Antibody Fv design against β-L-arabinobiosidase

A loop tyrosine, offering an aromatic ring and a hydroxyl group, is the most distinctive residue of this site on β-L-arabinobiosidase (HypBA2) from Bifidobacterium longum subsp. longum. Every structure and binding outcome here is computed, not measured.

Target sequence: TNVDSASKSTTNVAKDADVTGTTYAEKDTNYPAKNAVDGKTVMESFWGTKGSENKTDTLNIKFKDGKQKIDDIRLYFYQSSSSQTISGYAEPANYKLEYQKDDGTWAPIADQVRTPNYAGANYNRIQFTPVETTTIRVTFTPQAGMAVGVKEIEAYNT

Starting design: VH: QVQLVQSGAEVKKPGASVKVSCKAFGYTFTGHALHWVRQAPGQGLEWVGWINPNSGDTYYAQKFQGRVTMTRDTSISTAYMELSRLRSDDTAVYYCARVRWGYDAFDIWGQGTMVTVSS VL: DIQMTQSPSSVSASVGDRVTIACRASESISSYLNWYQQRPGKAPQLLIYAASRLQSGVPSRFSGSGSGTDFTLTINSLQPEDFATYYCQQSWYYPWTFGGGTKLEIK

Computed backbone of the complex, before any changes:
Amino acid sequence: TNVDSASKSTTNVAKDADVTGTTYAEKDTNYPAKNAVDGKTVMESFWGTKGSENKTDTLNIKFKDGKQKIDDIRLYFYQSSSSQTISGYAEPANYKLEYQKDDGTWAPIADQVRTPNYAGANYNRIQFTPVETTTIRVTFTPQAGMAVGVKEIEAYNT
Amino acid sequence: QVQLVQSGAEVKKPGASVKVSCKAFGYTFTGHALHWVRQAPGQGLEWVGWINPNSGDTYYAQKFQGRVTMTRDTSISTAYMELSRLRSDDTAVYYCARVRWGYDAFDIWGQGTMVTVSS
Amino acid sequence: DIQMTQSPSSVSASVGDRVTIACRASESISSYLNWYQQRPGKAPQLLIYAASRLQSGVPSRFSGSGSGTDFTLTINSLQPEDFATYYCQQSWYYPWTFGGGTKLEIK
Repeated sequence: TNVDSASKSTTNVAKDADVTGTTYAEKDTNYPAKNAVDGKTVMESFWGTKGSENKTDTLNIKFKDGKQKIDDIRLYFYQSSSSQTISGYAEPANYKLEYQKDDGTWAPIADQVRTPNYAGANYNRIQFTPVETTTIRVTFTPQAGMAVGVKEIEAYNT
Repeated sequence: QVQLVQSGAEVKKPGASVKVSCKAFGYTFTGHALHWVRQAPGQGLEWVGWINPNSGDTYYAQKFQGRVTMTRDTSISTAYMELSRLRSDDTAVYYCARVRWGYDAFDIWGQGTMVTVSS
Repeated sequence: DIQMTQSPSSVSASVGDRVTIACRASESISSYLNWYQQRPGKAPQLLIYAASRLQSGVPSRFSGSGSGTDFTLTINSLQPEDFATYYCQQSWYYPWTFGGGTKLEIK
């Protein structure tokens, strides 16, 4: 059945978001955190954690236009191929998706339906019970011996 | 209706291997990670690792790396955990458990399989 | 590894009492804290997930609170079936780890 999608279904509210608070954001100037919110899903524009000594790294997304209602997040991972000079990247072993509550604390996003269920090598769609928030964050646990590359994170009200 | 049913108790000598099975009922087997958790007699719970039943990918706790192998047979909705080079401190009840996506909580547990390792 | 410290290790209480069990993580785990009940001879059962959300079918006398490192399970108006061992568990980072347990006994 059709939802009333005419109101907000085509607007990616994560585009050009403030990524301050992202871990390992500024240590690799070729793959900085802003690449995850620049609206590009091409392989040259990703946030990369290669070289990070953190057990996990967190991408922090504060929406440009303040509090937004969202129910749909899309994650695009970078995966190294055997023919590429940019090596050592694979989808994470796990990712945690959270929103910031009005009191400043964090909560897991409720009732997630992930497509695919595990982190897919490229495209991942996460649908959930709508939340109203200024900020989301995603915390990534890498596969052993690998780093995480995020080409883009998008957020929608569908 | 949703349940995980495990194989029966095992008695093993040190140095042997054990393979425990976990059969899923009432849900799409490949749609959820299956984890293994053990509990020594009178003790708390210890996480062993997980298998993605769809891909066969695994993730093991470092303590068990090199001694544990998790596999599955999707045609019969069954996961397996094999632990090798057994020692007396591997004596425990071994549980399989299903993970709920997004919250990462064990929402369904098998009944447990007692593995006793004694010389 | 993230250490989970549960207190008390045991508590004696009467039917109708209110009991509070504490769980502390050695580093922040956000709200990725789960509570399980284990009756003697049985597998654990999920009570609370995401620190405060009640699993389907669990009576409303159970509640959870906390975030970061300090978490609490509260049982209001204890019933005879509530006498069991309770475990907290973090699912923030591998290995996923459990508290040492709290045995709740009838007084």

Numbering is sequential along each chain. Binder residues are labelled heavy-chain or light-chain, and all others belong to the target.

Mutant 1. The predicted effect of heavy-chain Y59N and D104E on binding is negative. Heavy-chain Y59 gives up its packing on target A93, and the salt bridge from heavy-chain D104 to target K96 fades to a glancing contact. Glutamate keeps the charge but may be too long here, although either substitution could be responsible.

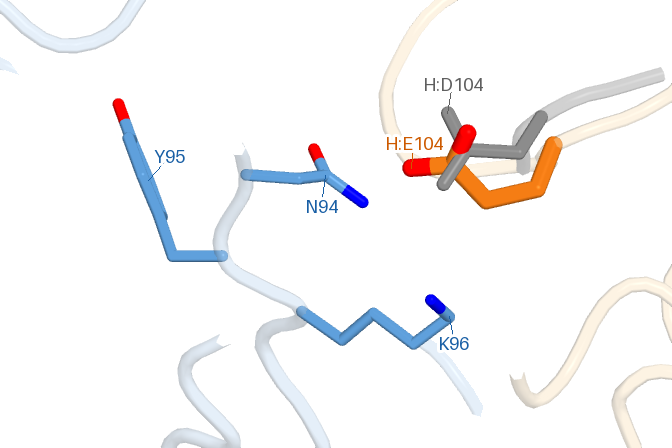
Heavy-chain D104E, with the old side chain gray, the new one orange and target N94, Y95 and K96 blue. Here and below, any dashes link polar atoms that lie close in one sampled model; the description keeps to bonds found in a majority of the models.

Mutant 2. Once heavy-chain N54Y and Y59N are made, the modelled interaction is probably undermined. Heavy-chain position 54, previously without a steady contact, now lies against target Y118, while position 59 again lets go of A93. The added ring apparently brings no net benefit.

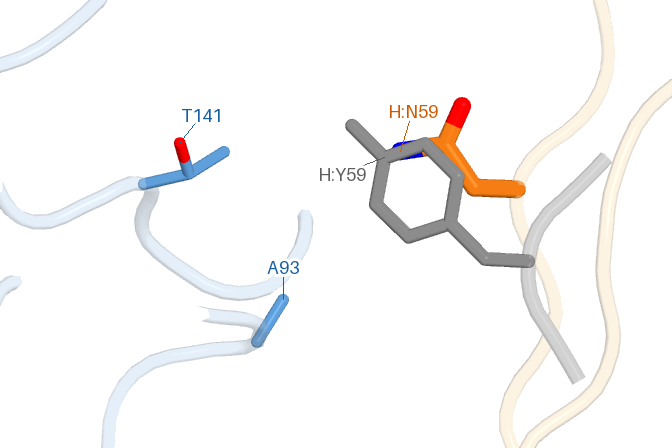
Heavy-chain Y59N with target A93 and T141.

Mutant 3. Heavy-chain A33V and G102I with light-chain Y93E are predicted to render the binder far less potent. The valine loses alanine's packing and backbone hydrogen bond to target Y118, and the isoleucine presses on Q112, which glycine only brushed. The glutamate forms a salt bridge with target K55 but abandons T56 and T141. Crowding by the two branched side chains is one possible cause.

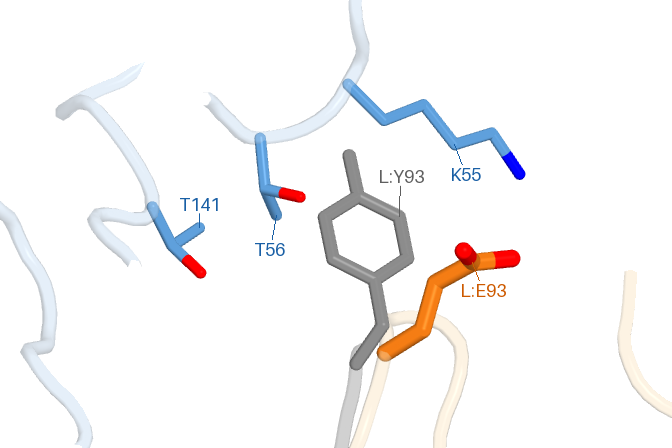
Light-chain Y93E with target K55, T56 and T141.

Mutant 4. The variant with heavy-chain N52V and Y103V and light-chain W92Y is predicted to bind about as strongly as the running best. The valines retain packing on target Y118 and A110, though a hydrogen bond to the D111 backbone goes. The smaller light-chain ring keeps target K96 but leaves E98 and T139. A new hydrogen bond from heavy-chain H35 to target Y118 may compensate.

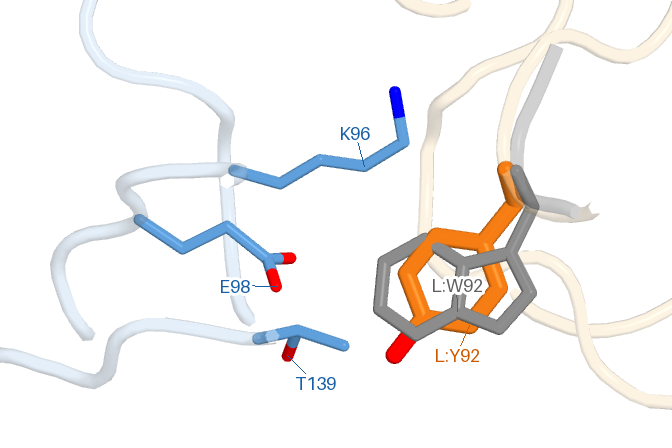
Light-chain W92Y with target K96, E98 and T139.

Mutant 5. With heavy-chain A33G, D57N and Y59N, predicted affinity is maintained. Glycine drops alanine's contacts with target Y118, heavy-chain position 59 loses A93, and position 57 has no steady partner before or after. The contacts do not explain why these losses cost so little.

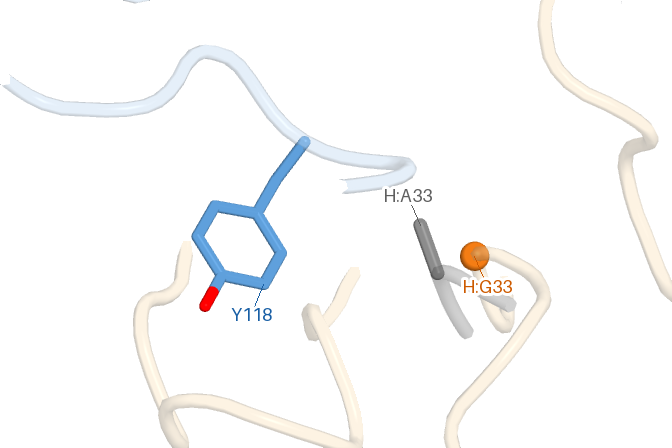
Heavy-chain A33G with target Y118.

Mutant 6. The computed effect of heavy-chain D57N and Y59N with light-chain W96Y is slightly positive, and all three carry forward. The new tyrosine hydrogen-bonds to target K96, where tryptophan had no steady contact, while both new asparagines only graze the target. Heavy-chain N52 and N54 gain hydrogen bonds to target N117. Comparison with mutant 5 points to the light-chain substitution, but that mutant also carries heavy-chain A33G.

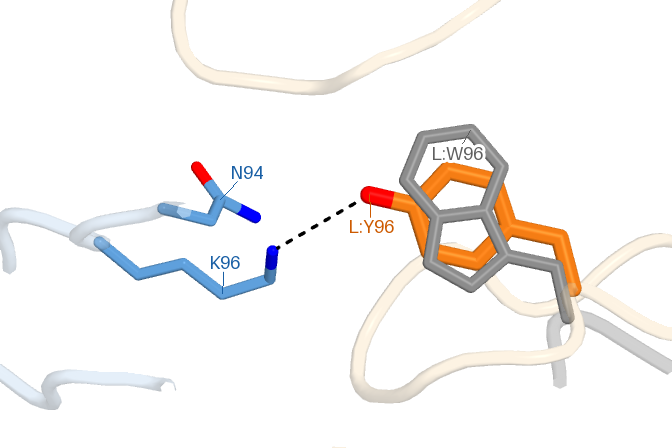
Light-chain W96Y with target N94 and K96.

Mutant 7. Once heavy-chain N57D and light-chain Y93T are made, the predicted interaction is slightly strengthened, and both are kept. Threonine merely brushes target K55 and T56, where tyrosine covered both and T141, and the aspartate sits near the like charge of target E91. Neither looks helpful locally. The gain may lie elsewhere, as heavy-chain W50 meets target A93 and heavy-chain N54 and W101 engage target Y118.

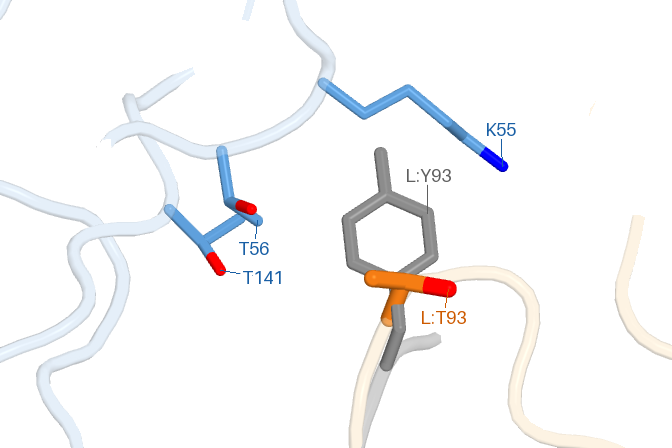
Light-chain Y93T with target K55, T56 and T141.

Mutant 8. Heavy-chain N52Y, D57N and R100Y are expected to make the binder less potent than the running best. Heavy-chain Y52 turns a marginal contact with target Y118 into packing, but heavy-chain N54 loses both its hydrogen bond and its packing there. Heavy-chain N57 removes the like charge near target E91, and heavy-chain Y100 scarcely reaches the target.

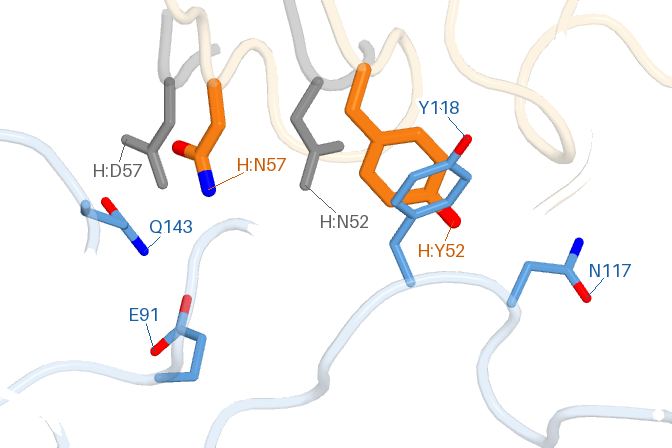
Heavy-chain D57N and N52Y with target E91, N117, Y118 and Q143.

Mutant 9. The variant with just heavy-chain D57N and R100Y is computed to bind about as strongly as the running best, which stays in place. The asparagine trades proximity to target E91 for a hydrogen bond to Q143, and neither side chain at heavy-chain position 100 holds a contact. This singles out heavy-chain N52Y as the liability in mutant 8, perhaps because its ring displaces heavy-chain N54.

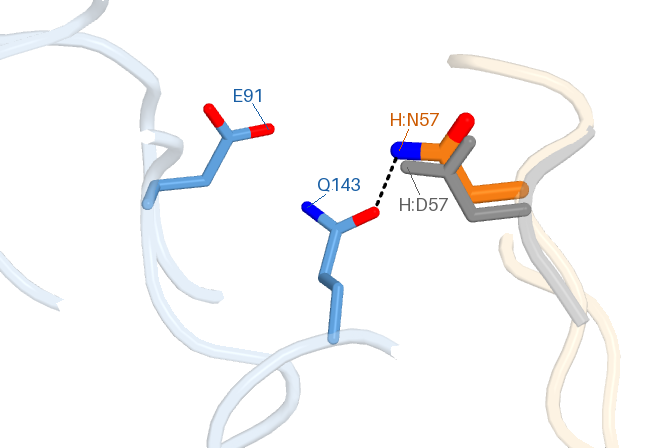
Heavy-chain D57N with target E91 and Q143.

Mutant 10. With heavy-chain D57N and W101H, predicted affinity is slightly improved, and both carry forward. The asparagine again bonds to target Q143. Histidine preserves tryptophan's packing on target N117 and Y118 and adds a hydrogen bond to the N117 backbone, while heavy-chain Y103 gains one to the target Q112 backbone. The smaller polar ring may let this binder loop seat better.

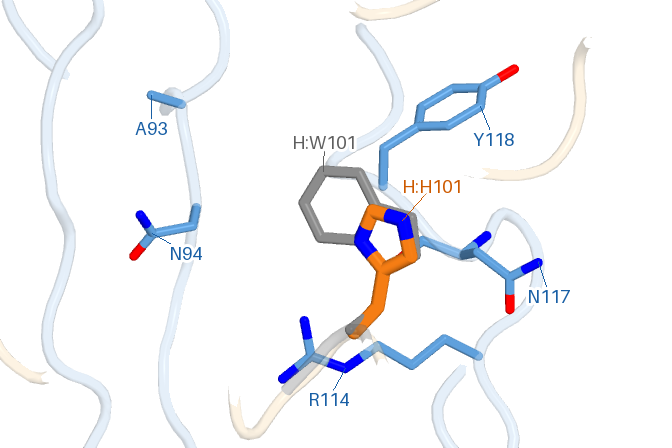
Heavy-chain W101H with target A93, N94, R114, N117 and Y118.

Mutant 11. The predicted effect of heavy-chain R100Y and H101W with light-chain A50Y is strongly negative. Tryptophan loses histidine's bond to target N117 and its packing on Y118, and heavy-chain position 100 remains unengaged. Light-chain Y50 keeps alanine's contact with target P108 and bonds to the I109 backbone, while heavy-chain Y103 loses its hold on I109 and Q112. These two tyrosines may compete for the same stretch of target.

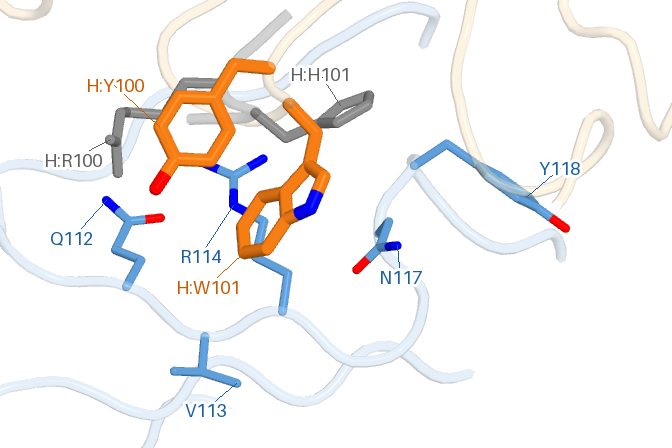
Heavy-chain H101W and R100Y with target Q112, V113, R114, N117 and Y118.

Mutant 12. Once heavy-chain H101W is made alone, the modelled interaction is undermined. Tryptophan extends its packing to target R114, but the N117 backbone bond disappears, as do the contacts of heavy-chain Y103 with target Q112. New polar contacts with target N94 and K96 do not make up for this. The predicted preference for histidine is thus isolated.

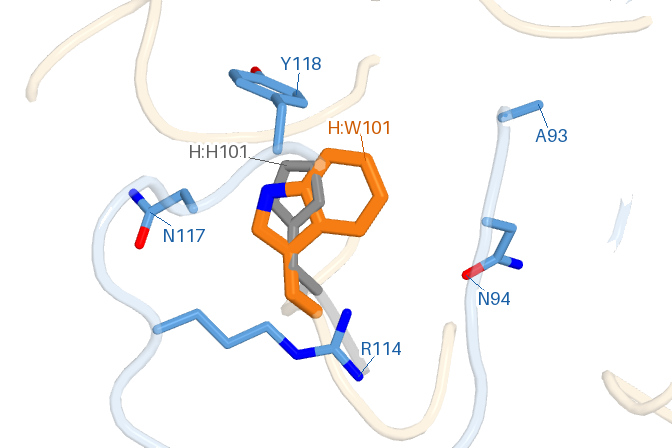
Heavy-chain H101W with target A93, N94, R114, N117 and Y118.

Mutant 13. Heavy-chain N59I, R100Y and H101W probably render the binder less potent in the prediction. Isoleucine, like the asparagine before it, only skims target A93, and the tyrosine finds no partner. The backbone bonds to target N117 and Q112 vanish as in mutant 12, so the tryptophan may account for the result.

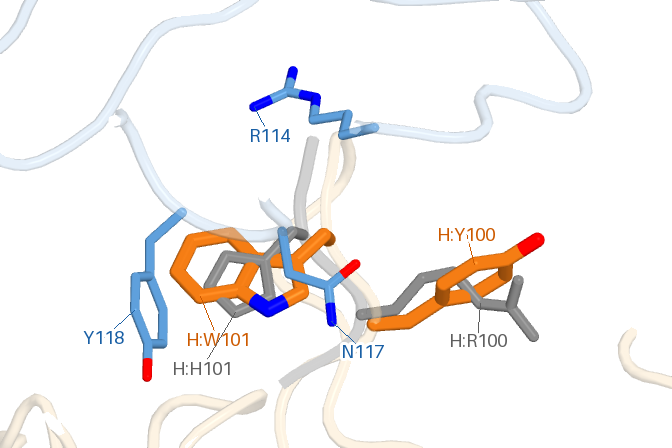
Heavy-chain H101W and R100Y with target R114, N117 and Y118.

Mutant 14. The variant with heavy-chain A33S, R100Y and H101Y is predicted to bind less strongly than the running best. The first two positions lack steady contacts before and after. Heavy-chain Y101 retains the bond to the target N117 backbone, but both it and heavy-chain N52 lose their packing on Y118. That bond alone therefore seems insufficient, and ring size may matter too.

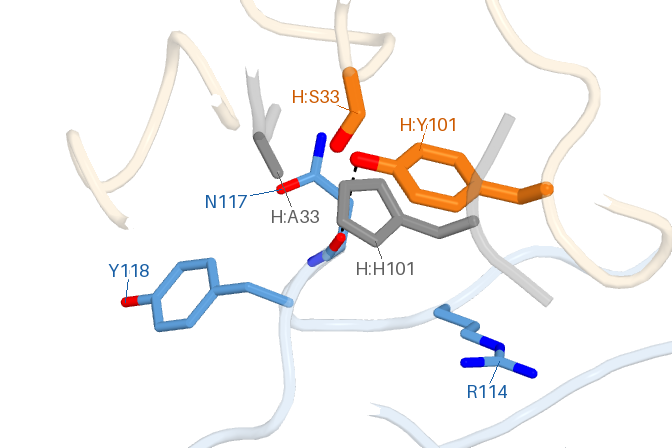
Heavy-chain H101Y and A33S with target R114, N117 and Y118.

Mutant 15. With heavy-chain A33S and H101W, computed affinity is worsened. Serine adds no contact, and tryptophan rests on target N117 and Y118 without histidine's hydrogen bond. Heavy-chain Y103 again releases target Q112, consistent with a bulky ring unsettling the binder loop.

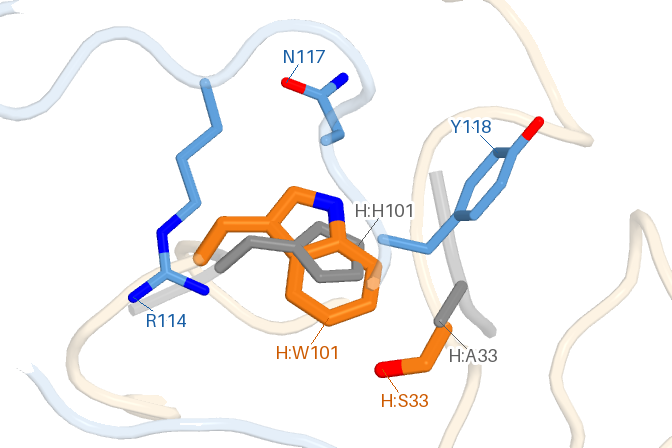
Heavy-chain H101W and A33S with target R114, N117 and Y118.

Mutant 16. The predicted effect of heavy-chain H32Y, A33F, V99I, R100W and G102A is slightly positive, and all five are kept. The tyrosine adds packing to an existing hydrogen bond with target N117, phenylalanine reaches Y118 where alanine did not, and the new alanine settles against Q112. The isoleucine and tryptophan make no steady target contact. Heavy-chain H101 gains a backbone bond to target R114, and heavy-chain D104 regains its salt bridge with K96. No single substitution can take the credit.

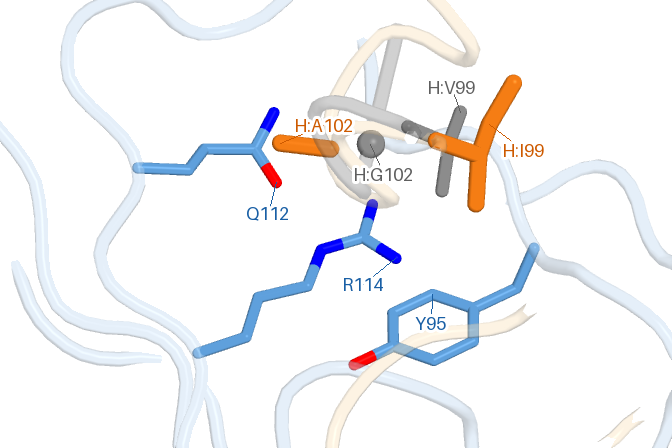
Heavy-chain G102A and V99I with target Y95, Q112 and R114.

Mutant 16 is the overall best. Its interface is confidently modelled, and its predicted binding is far better than that of the starting design. It carries heavy-chain H32Y, A33F, D57N, Y59N, V99I, R100W, W101H and G102A, with light-chain Y93T and W96Y.

Final design: VH: QVQLVQSGAEVKKPGASVKVSCKAFGYTFTGYFLHWVRQAPGQGLEWVGWINPNSGNTNYAQKFQGRVTMTRDTSISTAYMELSRLRSDDTAVYYCARIWHAYDAFDIWGQGTMVTVSS VL: DIQMTQSPSSVSASVGDRVTIACRASESISSYLNWYQQRPGKAPQLLIYAASRLQSGVPSRFSGSGSGTDFTLTINSLQPEDFATYYCQQSWTYPYTFGGGTKLEIK

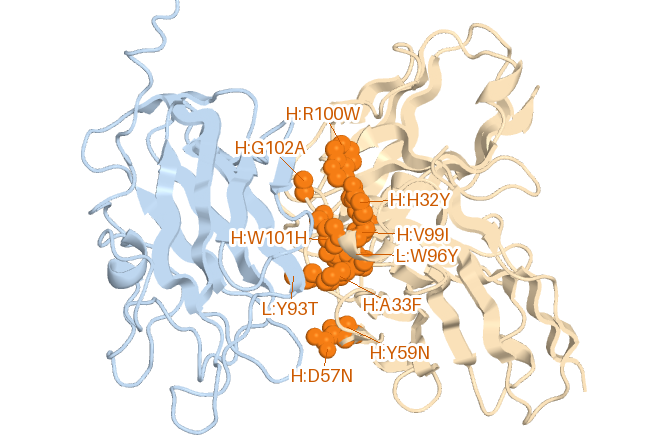
The final complex, with the target pale blue, the binder pale orange and side chains that differ from the start as orange spheres.

The predictions favor a binder that surrounds target N117 and Y118 with rings and hydrogen bonds. The clearest preference is for a compact histidine at heavy-chain position 101, accompanied in the best design by aromatics at 32 and 33 and asparagine at 54. Heavy-chain Y103 bonds to the target backbone at I109, D111 and Q112, beside a small residue at heavy-chain position 102, and heavy-chain N57 offers target Q143 a neutral amide. Target K96 takes a salt bridge from heavy-chain D104 and aromatic packing from light-chain Y32 and W92.

The predictions disfavor tryptophan at heavy-chain position 101 and tyrosine at 52. On the weaker evidence of combined substitutions, they also caution against heavy-chain H101Y, D104E, A33V and G102I, and light-chain A50Y and Y93E. Added bulk appears worthwhile only where neighbouring residues keep their hydrogen bonds to the target.